Engineer: How does a binder grip a site where greasy isoleucines lie between an acidic strand and a helix bearing arginines? Ours is a nanobody against a bacterial flagellar FlbD family protein, numbered sequentially along each chain.

Target: MIKVTRLNGEGFYVNSDLIEFIEETPDTVLSLTTSKKIVVKEDVAEIIRRIIDFRRLIAQGPRREGGESGQEAEAGDLADH

Starting binder: QVQLQESGGGLVQAGGSLRLSCAASGRIIFIDDMGWFRQAPGKEREFVATIDFLDDATYYTDSVKGRFTISRDNAKNTVYLQMNSLKPDDTAVYYCAAEGIERRGSRVYLFIDYWGQGTQVTVSS

Structure prediction before any mutation:
Amino acid sequence: MIKVTRLNGEGFYVNSDLIEFIEETPDTVLSLTTSKKIVVKEDVAEIIRRIIDFRRLIAQGPRREGGESGQEAEAGDLADH
Amino acid sequence: QVQLQESGGGLVQAGGSLRLSCAASGRIIFIDDMGWFRQAPGKEREFVATIDFLDDATYYTDSVKGRFTISRDNAKNTVYLQMNSLKPDDTAVYYCAAEGIERRGSRVYLFIDYWGQGTQVTVSS
Repeated sequence: MIKVTRLNGEGFYVNSDLIEFIEETPDTVLSLTTSKKIVVKEDVAEIIRRIIDFRRLIAQGPRREGGESGQEAEAGDLADH
Repeated sequence: QVQLQESGGGLVQAGGSLRLSCAASGRIIFIDDMGWFRQAPGKEREFVATIDFLDDATYYTDSVKGRFTISRDNAKNTVYLQMNSLKPDDTAVYYCAAEGIERRGSRVYLFIDYWGQGTQVTVSS
């Protein structure tokens, strides 16, 4: 969830997983997979930043590993010979 | 459109090494991570390795730990897979994969999954 602001100043939370795409025309419009459109005060760059920050917050620990056992990735060993 | 291009595949004897490269091109705003998957004949596609583009954290499937090393070029949207001590069981088509944010015209699309066409790696005994 990220916090956004309606044009009237009302703040609310949107599930960023539901955002299909974002447009500027000239307002920032969040187009949801549910076909709903939400006009917000924040510019596109700020919305992207908030989405990235949220994903990093919830992705603490192993990311997108298939079948991981909780073992850490090996640090610092290079084999670029 | 964003495209991933793999290179570096080929035929190698067991115990040998190969280095795969994957370059992402197009109107990329942000790459969250890039990595490698592989698919052997008659098997499902399986995860191999991934690297986080913000903190360079790496993750490997157990069967390649200590033999494979994923890295990236900090100045480019390019990831590498150094494969050492190759075994016949490593024979597969290796696919580059990425997740990112892309501008397509007036629209910004979030967290698109991208896949390369694959590069064949064959390890002979």

Analyst: Every structure, gain, loss and tie here is a computational estimate, not a measurement. Initially, CDR3 runs along the target's strand, pairing backbones through binder Val108 and target Ile22. Binder Ile29 and Phe30 cover helix isoleucines, while binder acids meet target Arg55 and Arg56.

Engineer: Each mutant faces its parent, the best design so far. Rate Arg107→Met with Val108→Arg.

Analyst: Very harmful, most likely. The parent's Arg107 forms a salt bridge with target Glu23, and its Val108 rests against target Ile48. The mutant cannot be placed reliably, perhaps because arginine suits that greasy spot poorly.

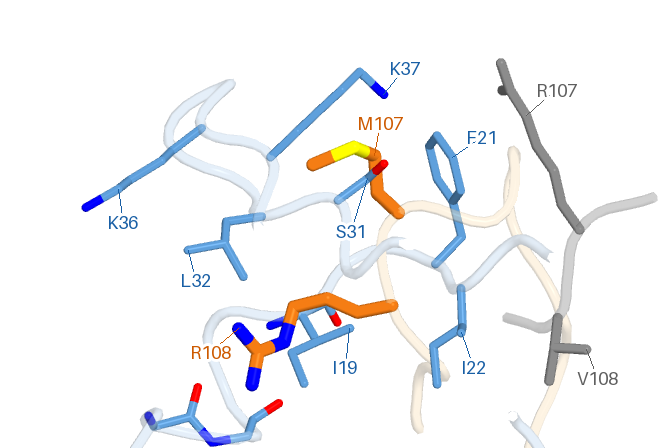
Arg107→Met and Val108→Arg overlaid on the parent's pose near target Phe21 and Ile22, with old side chains gray, new ones orange and target residues blue. Only one of the repeated predictions is pictured each time, with dashes for its possible hydrogen bonds; the text counts only contacts that most of the models share.

Engineer: Would Ser106→Arg with Phe111→Asp be a gain or a loss?

Analyst: Neither, as predicted, so the parent stays. Binder Arg106 pairs backbones with target Glu24, which also attracts binder Arg103. Binder Asp111 trades packing for a salt bridge to target Arg55, while binder Glu99 loses its own. These changes may cancel.

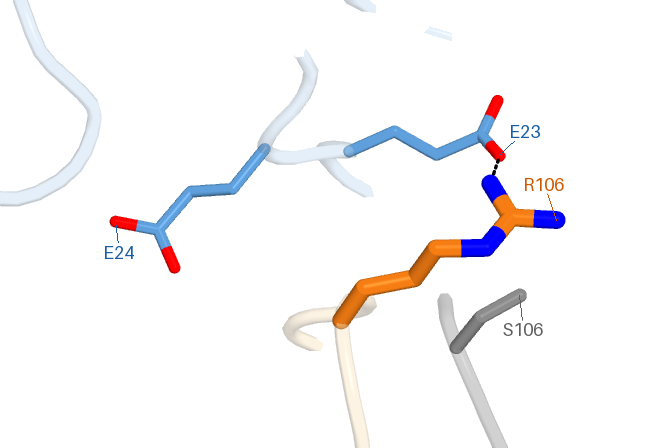
Ser106→Arg beside target Glu23 and Glu24.

Engineer: Verdict on Ser106→His with Tyr109→Met?

Analyst: Predicted neutral. Histidine also makes the backbone bond to target Glu24, and methionine takes over tyrosine's contact with target Phe21, suggesting that a ring is optional there.

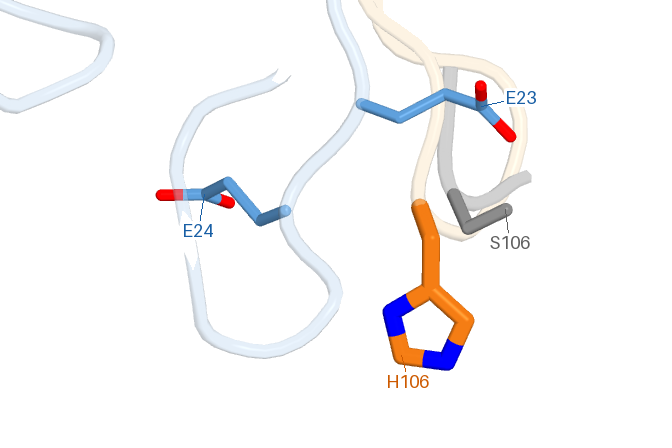
Ser106→His beside target Glu23 and Glu24.

Engineer: Were the binder to carry Tyr59→Asn and Tyr109→Lys, how would it fare?

Analyst: Likely worse than the parent. Asparagine gives up contact with target Pro62, and lysine only grazes target Phe21. Either loss of packing could be responsible.

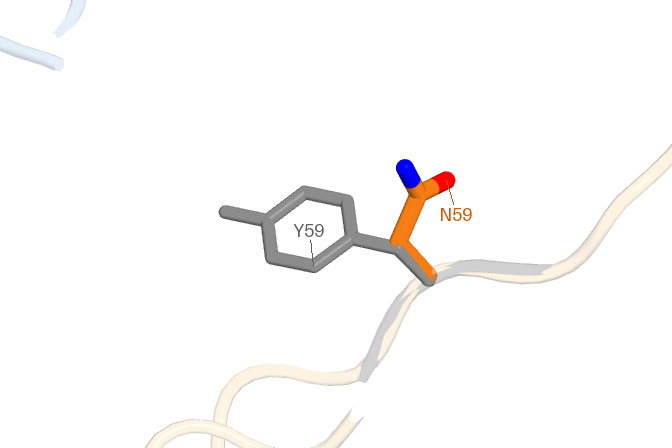
Tyr59→Asn, with the parent overlaid on the mutant's pose.

Engineer: How do Glu99→Gln, Arg107→Tyr, Tyr109→Trp and Phe111→Asp alter the interaction?

Analyst: It is predicted to weaken. The substitutions remove charges that paired with target Arg55 and Glu23, but without a dependable pose the cause stays open.

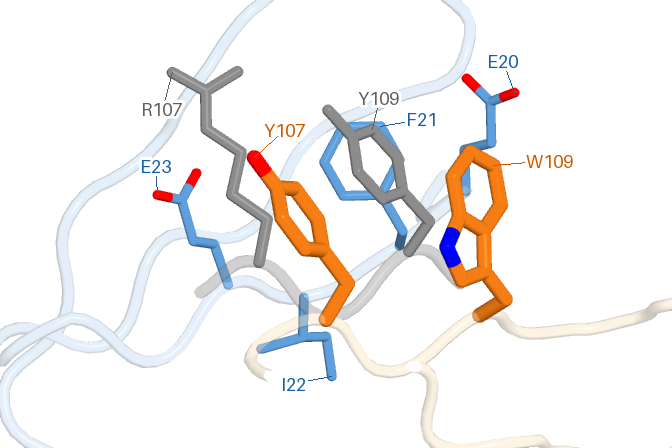
Arg107→Tyr and Tyr109→Trp near target Phe21 and Glu23.

Engineer: Rate Asp32→Leu with Asp52→Asn.

Analyst: Neutral, most likely. Salt bridges to target Arg55 and Arg56 disappear, while binder Leu110 gains a backbone hydrogen bond with target Glu20, which may compensate.

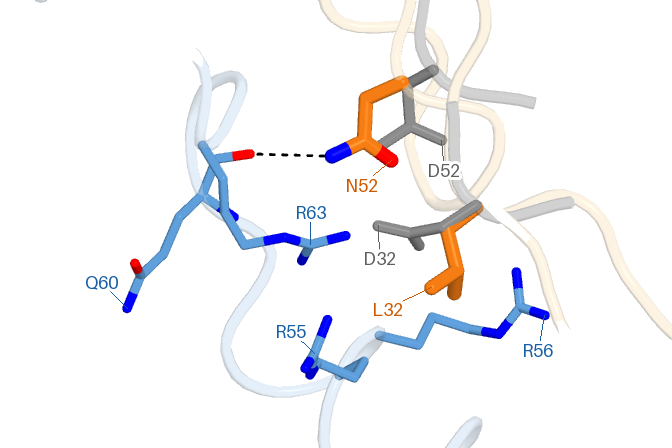
Asp32→Leu and Asp52→Asn near target Arg55 and Arg56.

Engineer: Is Glu99→Lys with Gly100→Leu a gain or a loss?

Analyst: A predicted gain, and this becomes the parent. Lysine abandons the bridge to target Arg55, and binder position 100 still makes no lasting contact, so neither side chain explains it directly. The pose shifts and binder Leu110 pairs backbones with target Glu20, so the loop may sit better.

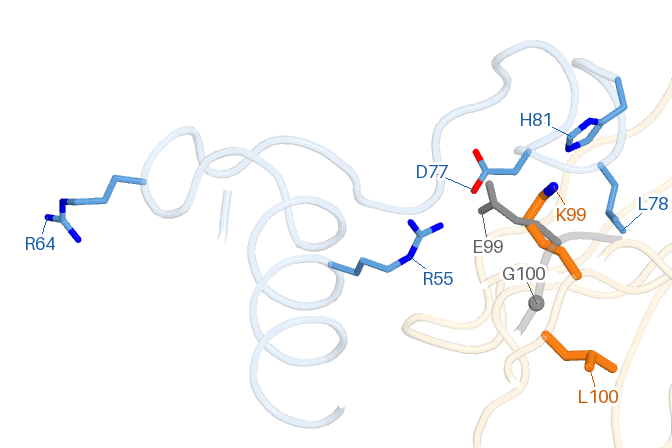
Glu99→Lys and Gly100→Leu with target Arg55 and Asp77.

Engineer: Verdict on Ser106→Arg with Phe111→Asp in this parent?

Analyst: Neutral again in the prediction, and not kept. Bonds to target Glu24 and Arg55 form as before, possibly offset by lost packing against target Ile51 and Ile22.

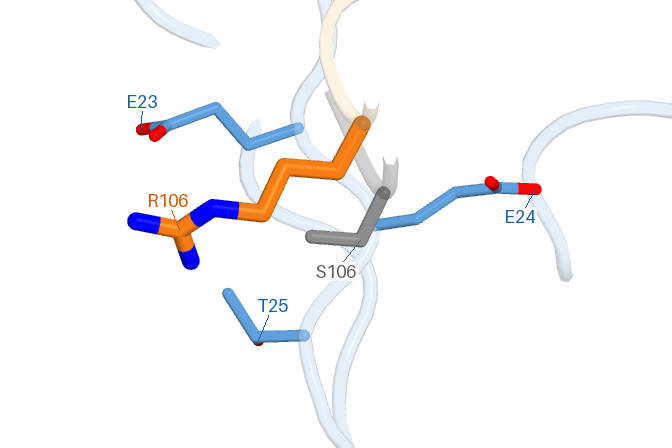
Ser106→Arg beside target Glu23, Glu24 and Thr25.

Engineer: How would a mutant carrying Leu54→His and Tyr59→Asn fare?

Analyst: Likely on par with the parent. Histidine preserves leucine's contacts with target Arg55 and Arg56. Asparagine lets go of target Gln71 and Ala75, suggesting that tyrosine's hold there matters little.

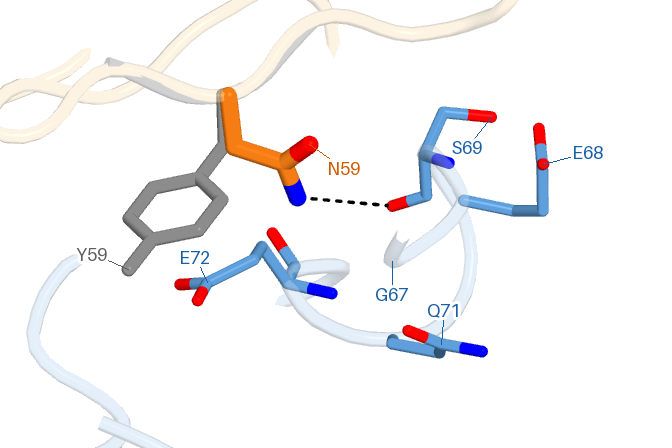
Tyr59→Asn near target Gln71 and Glu72, with the parent overlaid on the mutant's pose.

Engineer: State how Asp55→Asn with Ser106→Arg alters the interaction.

Analyst: The modelled interaction is enhanced, giving a new parent. Where serine only brushed the strand, arginine hydrogen-bonds to the backbone of target Glu24, and binder Arg103 bridges to that residue's acid. Binder position 55 has only glancing contact before and after. The strand bonds plausibly help, though neither substitution is tested alone.

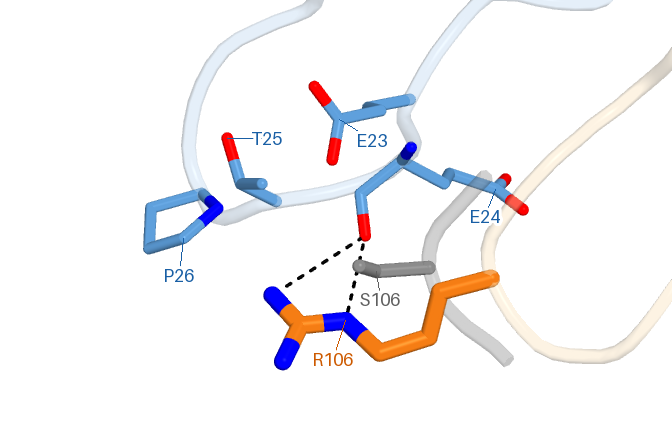
Ser106→Arg beside target Glu23, Glu24 and Thr25.

Engineer: Rate Leu54→Lys, Asn55→Asp, Tyr59→Arg and Ile101→Val together.

Analyst: Harmful, most likely. Salt bridges form with target Arg63 and Glu72, but lysine puts positive charge beside target Arg55, and valine loses isoleucine's contact with target Ile52. Repulsion and looser packing may outweigh the bridges.

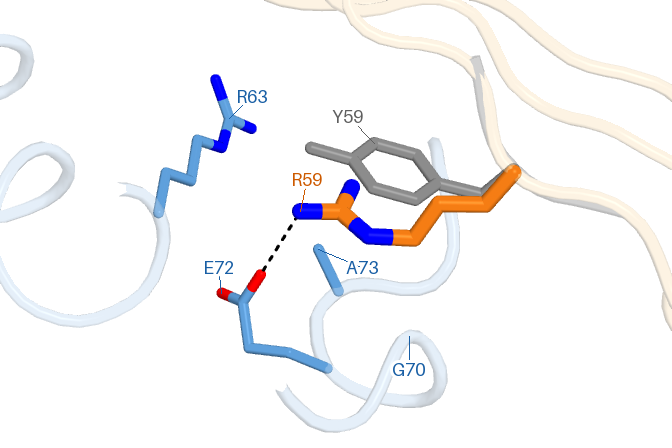
Tyr59→Arg near target Glu72 and Ala73, with the parent overlaid on the mutant's pose.

Engineer: Would Tyr59→Ser, Ile101→Asp, Arg107→Tyr and Phe111→Gln be a gain or a loss?

Analyst: A computed gain, and all are carried forward. Aspartate exchanges contact with target Ile52 for a salt bridge to target Arg55, which glutamine also lies against. Tyrosine covers target Phe21 and Glu23 without arginine's bridge, and serine sheds a marginal contact. Polar partners may suit Arg55, but the credit belongs to the set.

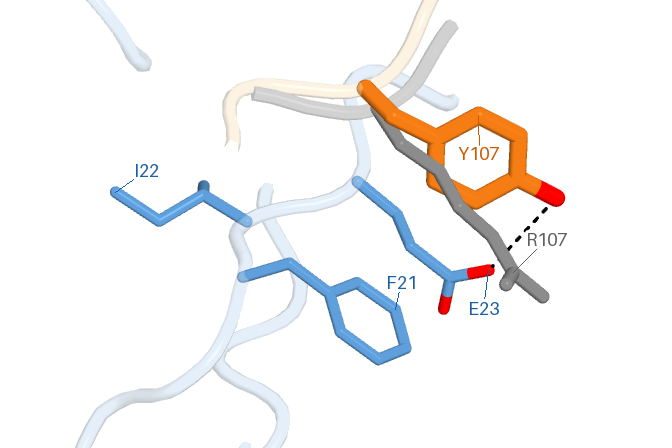
Arg107→Tyr beside target Phe21, Ile22 and Glu23.

Engineer: Verdict on Phe53→Gly with Gln111→Asp?

Analyst: Strongly detrimental, by prediction. Aspartate turns glutamine's contact with target Arg55 into a salt bridge, but binder Asn55 loses its hydrogen bond to target Ala59. Binder Phe53 has no persistent target contact, so glycine may act by loosening CDR2.

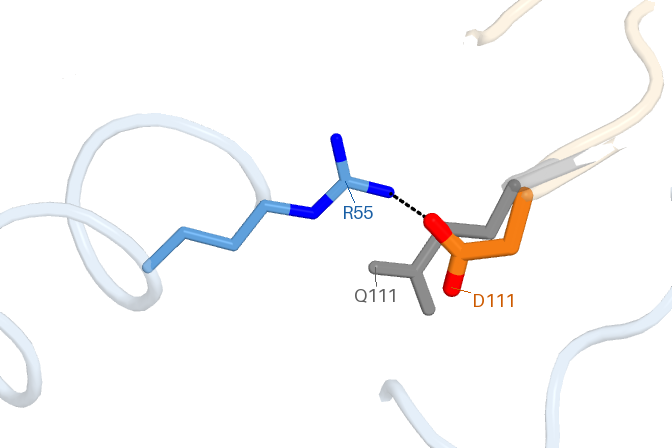
Gln111→Asp beside target Arg55, with the parent overlaid on the mutant's pose.

Engineer: Were the binder to carry Phe30→Trp and Gln111→Glu, how would it fare?

Analyst: Likely worse than the parent. Tryptophan touches target Ile52 and Arg56, as phenylalanine does. Glutamate adds a bridge to target Arg55 but approaches target Asp17, so repulsion or the larger ring may be the cost.

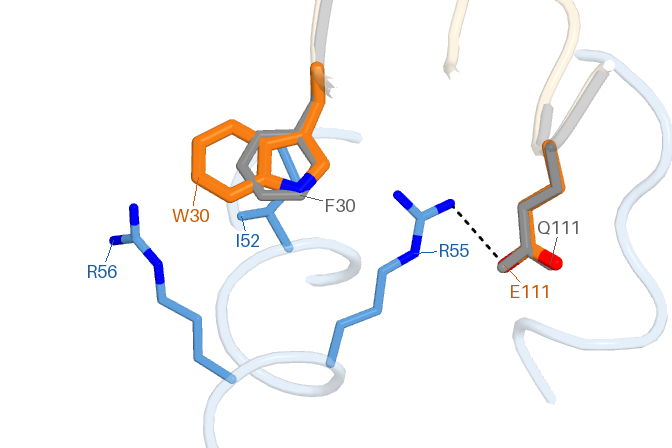
Phe30→Trp and Gln111→Glu near target Ile52, Arg55 and Arg56, with the parent overlaid on the mutant's pose.

Engineer: How do Phe53→Trp, Asp101→Ile, Arg106→Gly and Tyr107→Thr alter the interaction?

Analyst: It is predicted to diminish sharply. Isoleucine forfeits the bridge to target Arg55, glycine the backbone bond to target Glu24, and threonine the contact with target Glu23. Tryptophan finds no partner. The losses probably add up.

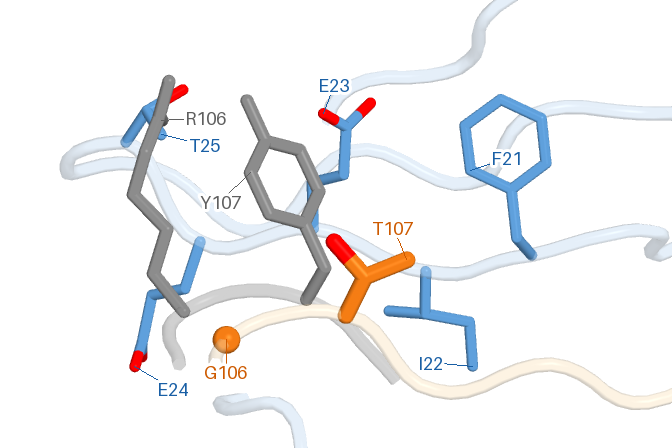
Arg106→Gly and Tyr107→Thr along target Phe21 through Thr25.

Engineer: Rate Tyr107→His with Leu110→Ile.

Analyst: Very harmful, most likely, and no trustworthy pose emerges. In the parent, tyrosine covers target Phe21 and Glu23, while leucine meets target Ile19 and pairs backbones with Glu20. A smaller ring or branching nearer the backbone might spoil that fit.

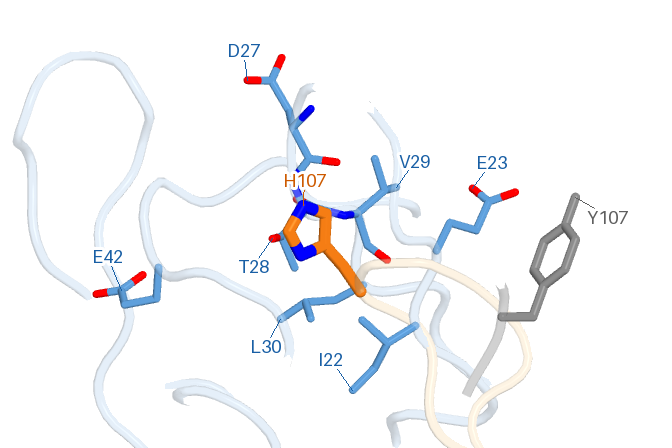
Tyr107→His overlaid on the parent's pose near target Ile22 and Glu23.

Engineer: Which design comes out best overall?

Analyst: The one carrying Asp55→Asn, Tyr59→Ser, Glu99→Lys, Gly100→Leu, Ile101→Asp, Ser106→Arg, Arg107→Tyr and Phe111→Gln. Its predicted binding is far better than the starting binder's, with moderate confidence in the interface.

Final binder: QVQLQESGGGLVQAGGSLRLSCAASGRIIFIDDMGWFRQAPGKEREFVATIDFLNDATSYTDSVKGRFTISRDNAKNTVYLQMNSLKPDDTAVYYCAAKLDERRGRYVYLQIDYWGQGTQVTVSS

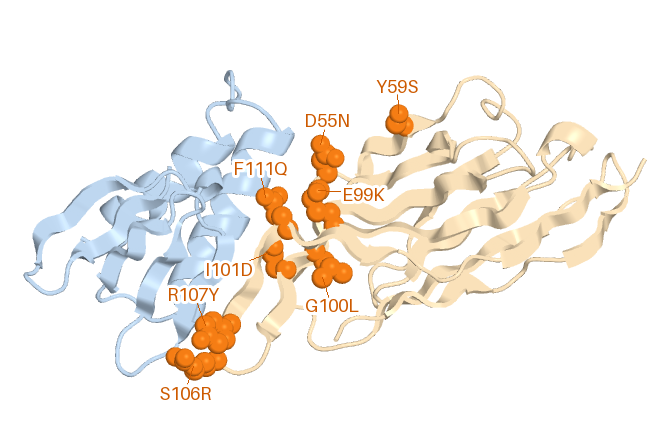
The final complex, with the target pale blue, the binder pale orange and substituted side chains as orange spheres.

Engineer: What does this target want from a binder?

Analyst: The predictions favor a CDR3 that pairs backbones with the strand, joining binder positions 106, 108 and 110 to target Glu24, Ile22 and Glu20. Along it they favor arginines at binder 103 and 106 near target Glu24, tyrosines at 107 and 109 against target Phe21, and the binder's hydrophobic Val108 and Leu110. Methionine also appears tolerable at 109.

On the helix, they favor binder Ile29 and Phe30 over target Ile48 and Ile52, with binder Asp32, Asp101 and neutral Gln111 around target Arg55, and uncharged Leu54 alongside.

They disfavor mutants with positive charge at binder 54, 108 or 109, glycine at 53 or 106, or smaller residues at 107, and no mutant with an acid at 111 improves on its parent. Because the substitutions come in groups, each preference is an inference, and a new salt bridge alone is no promise of better predicted binding.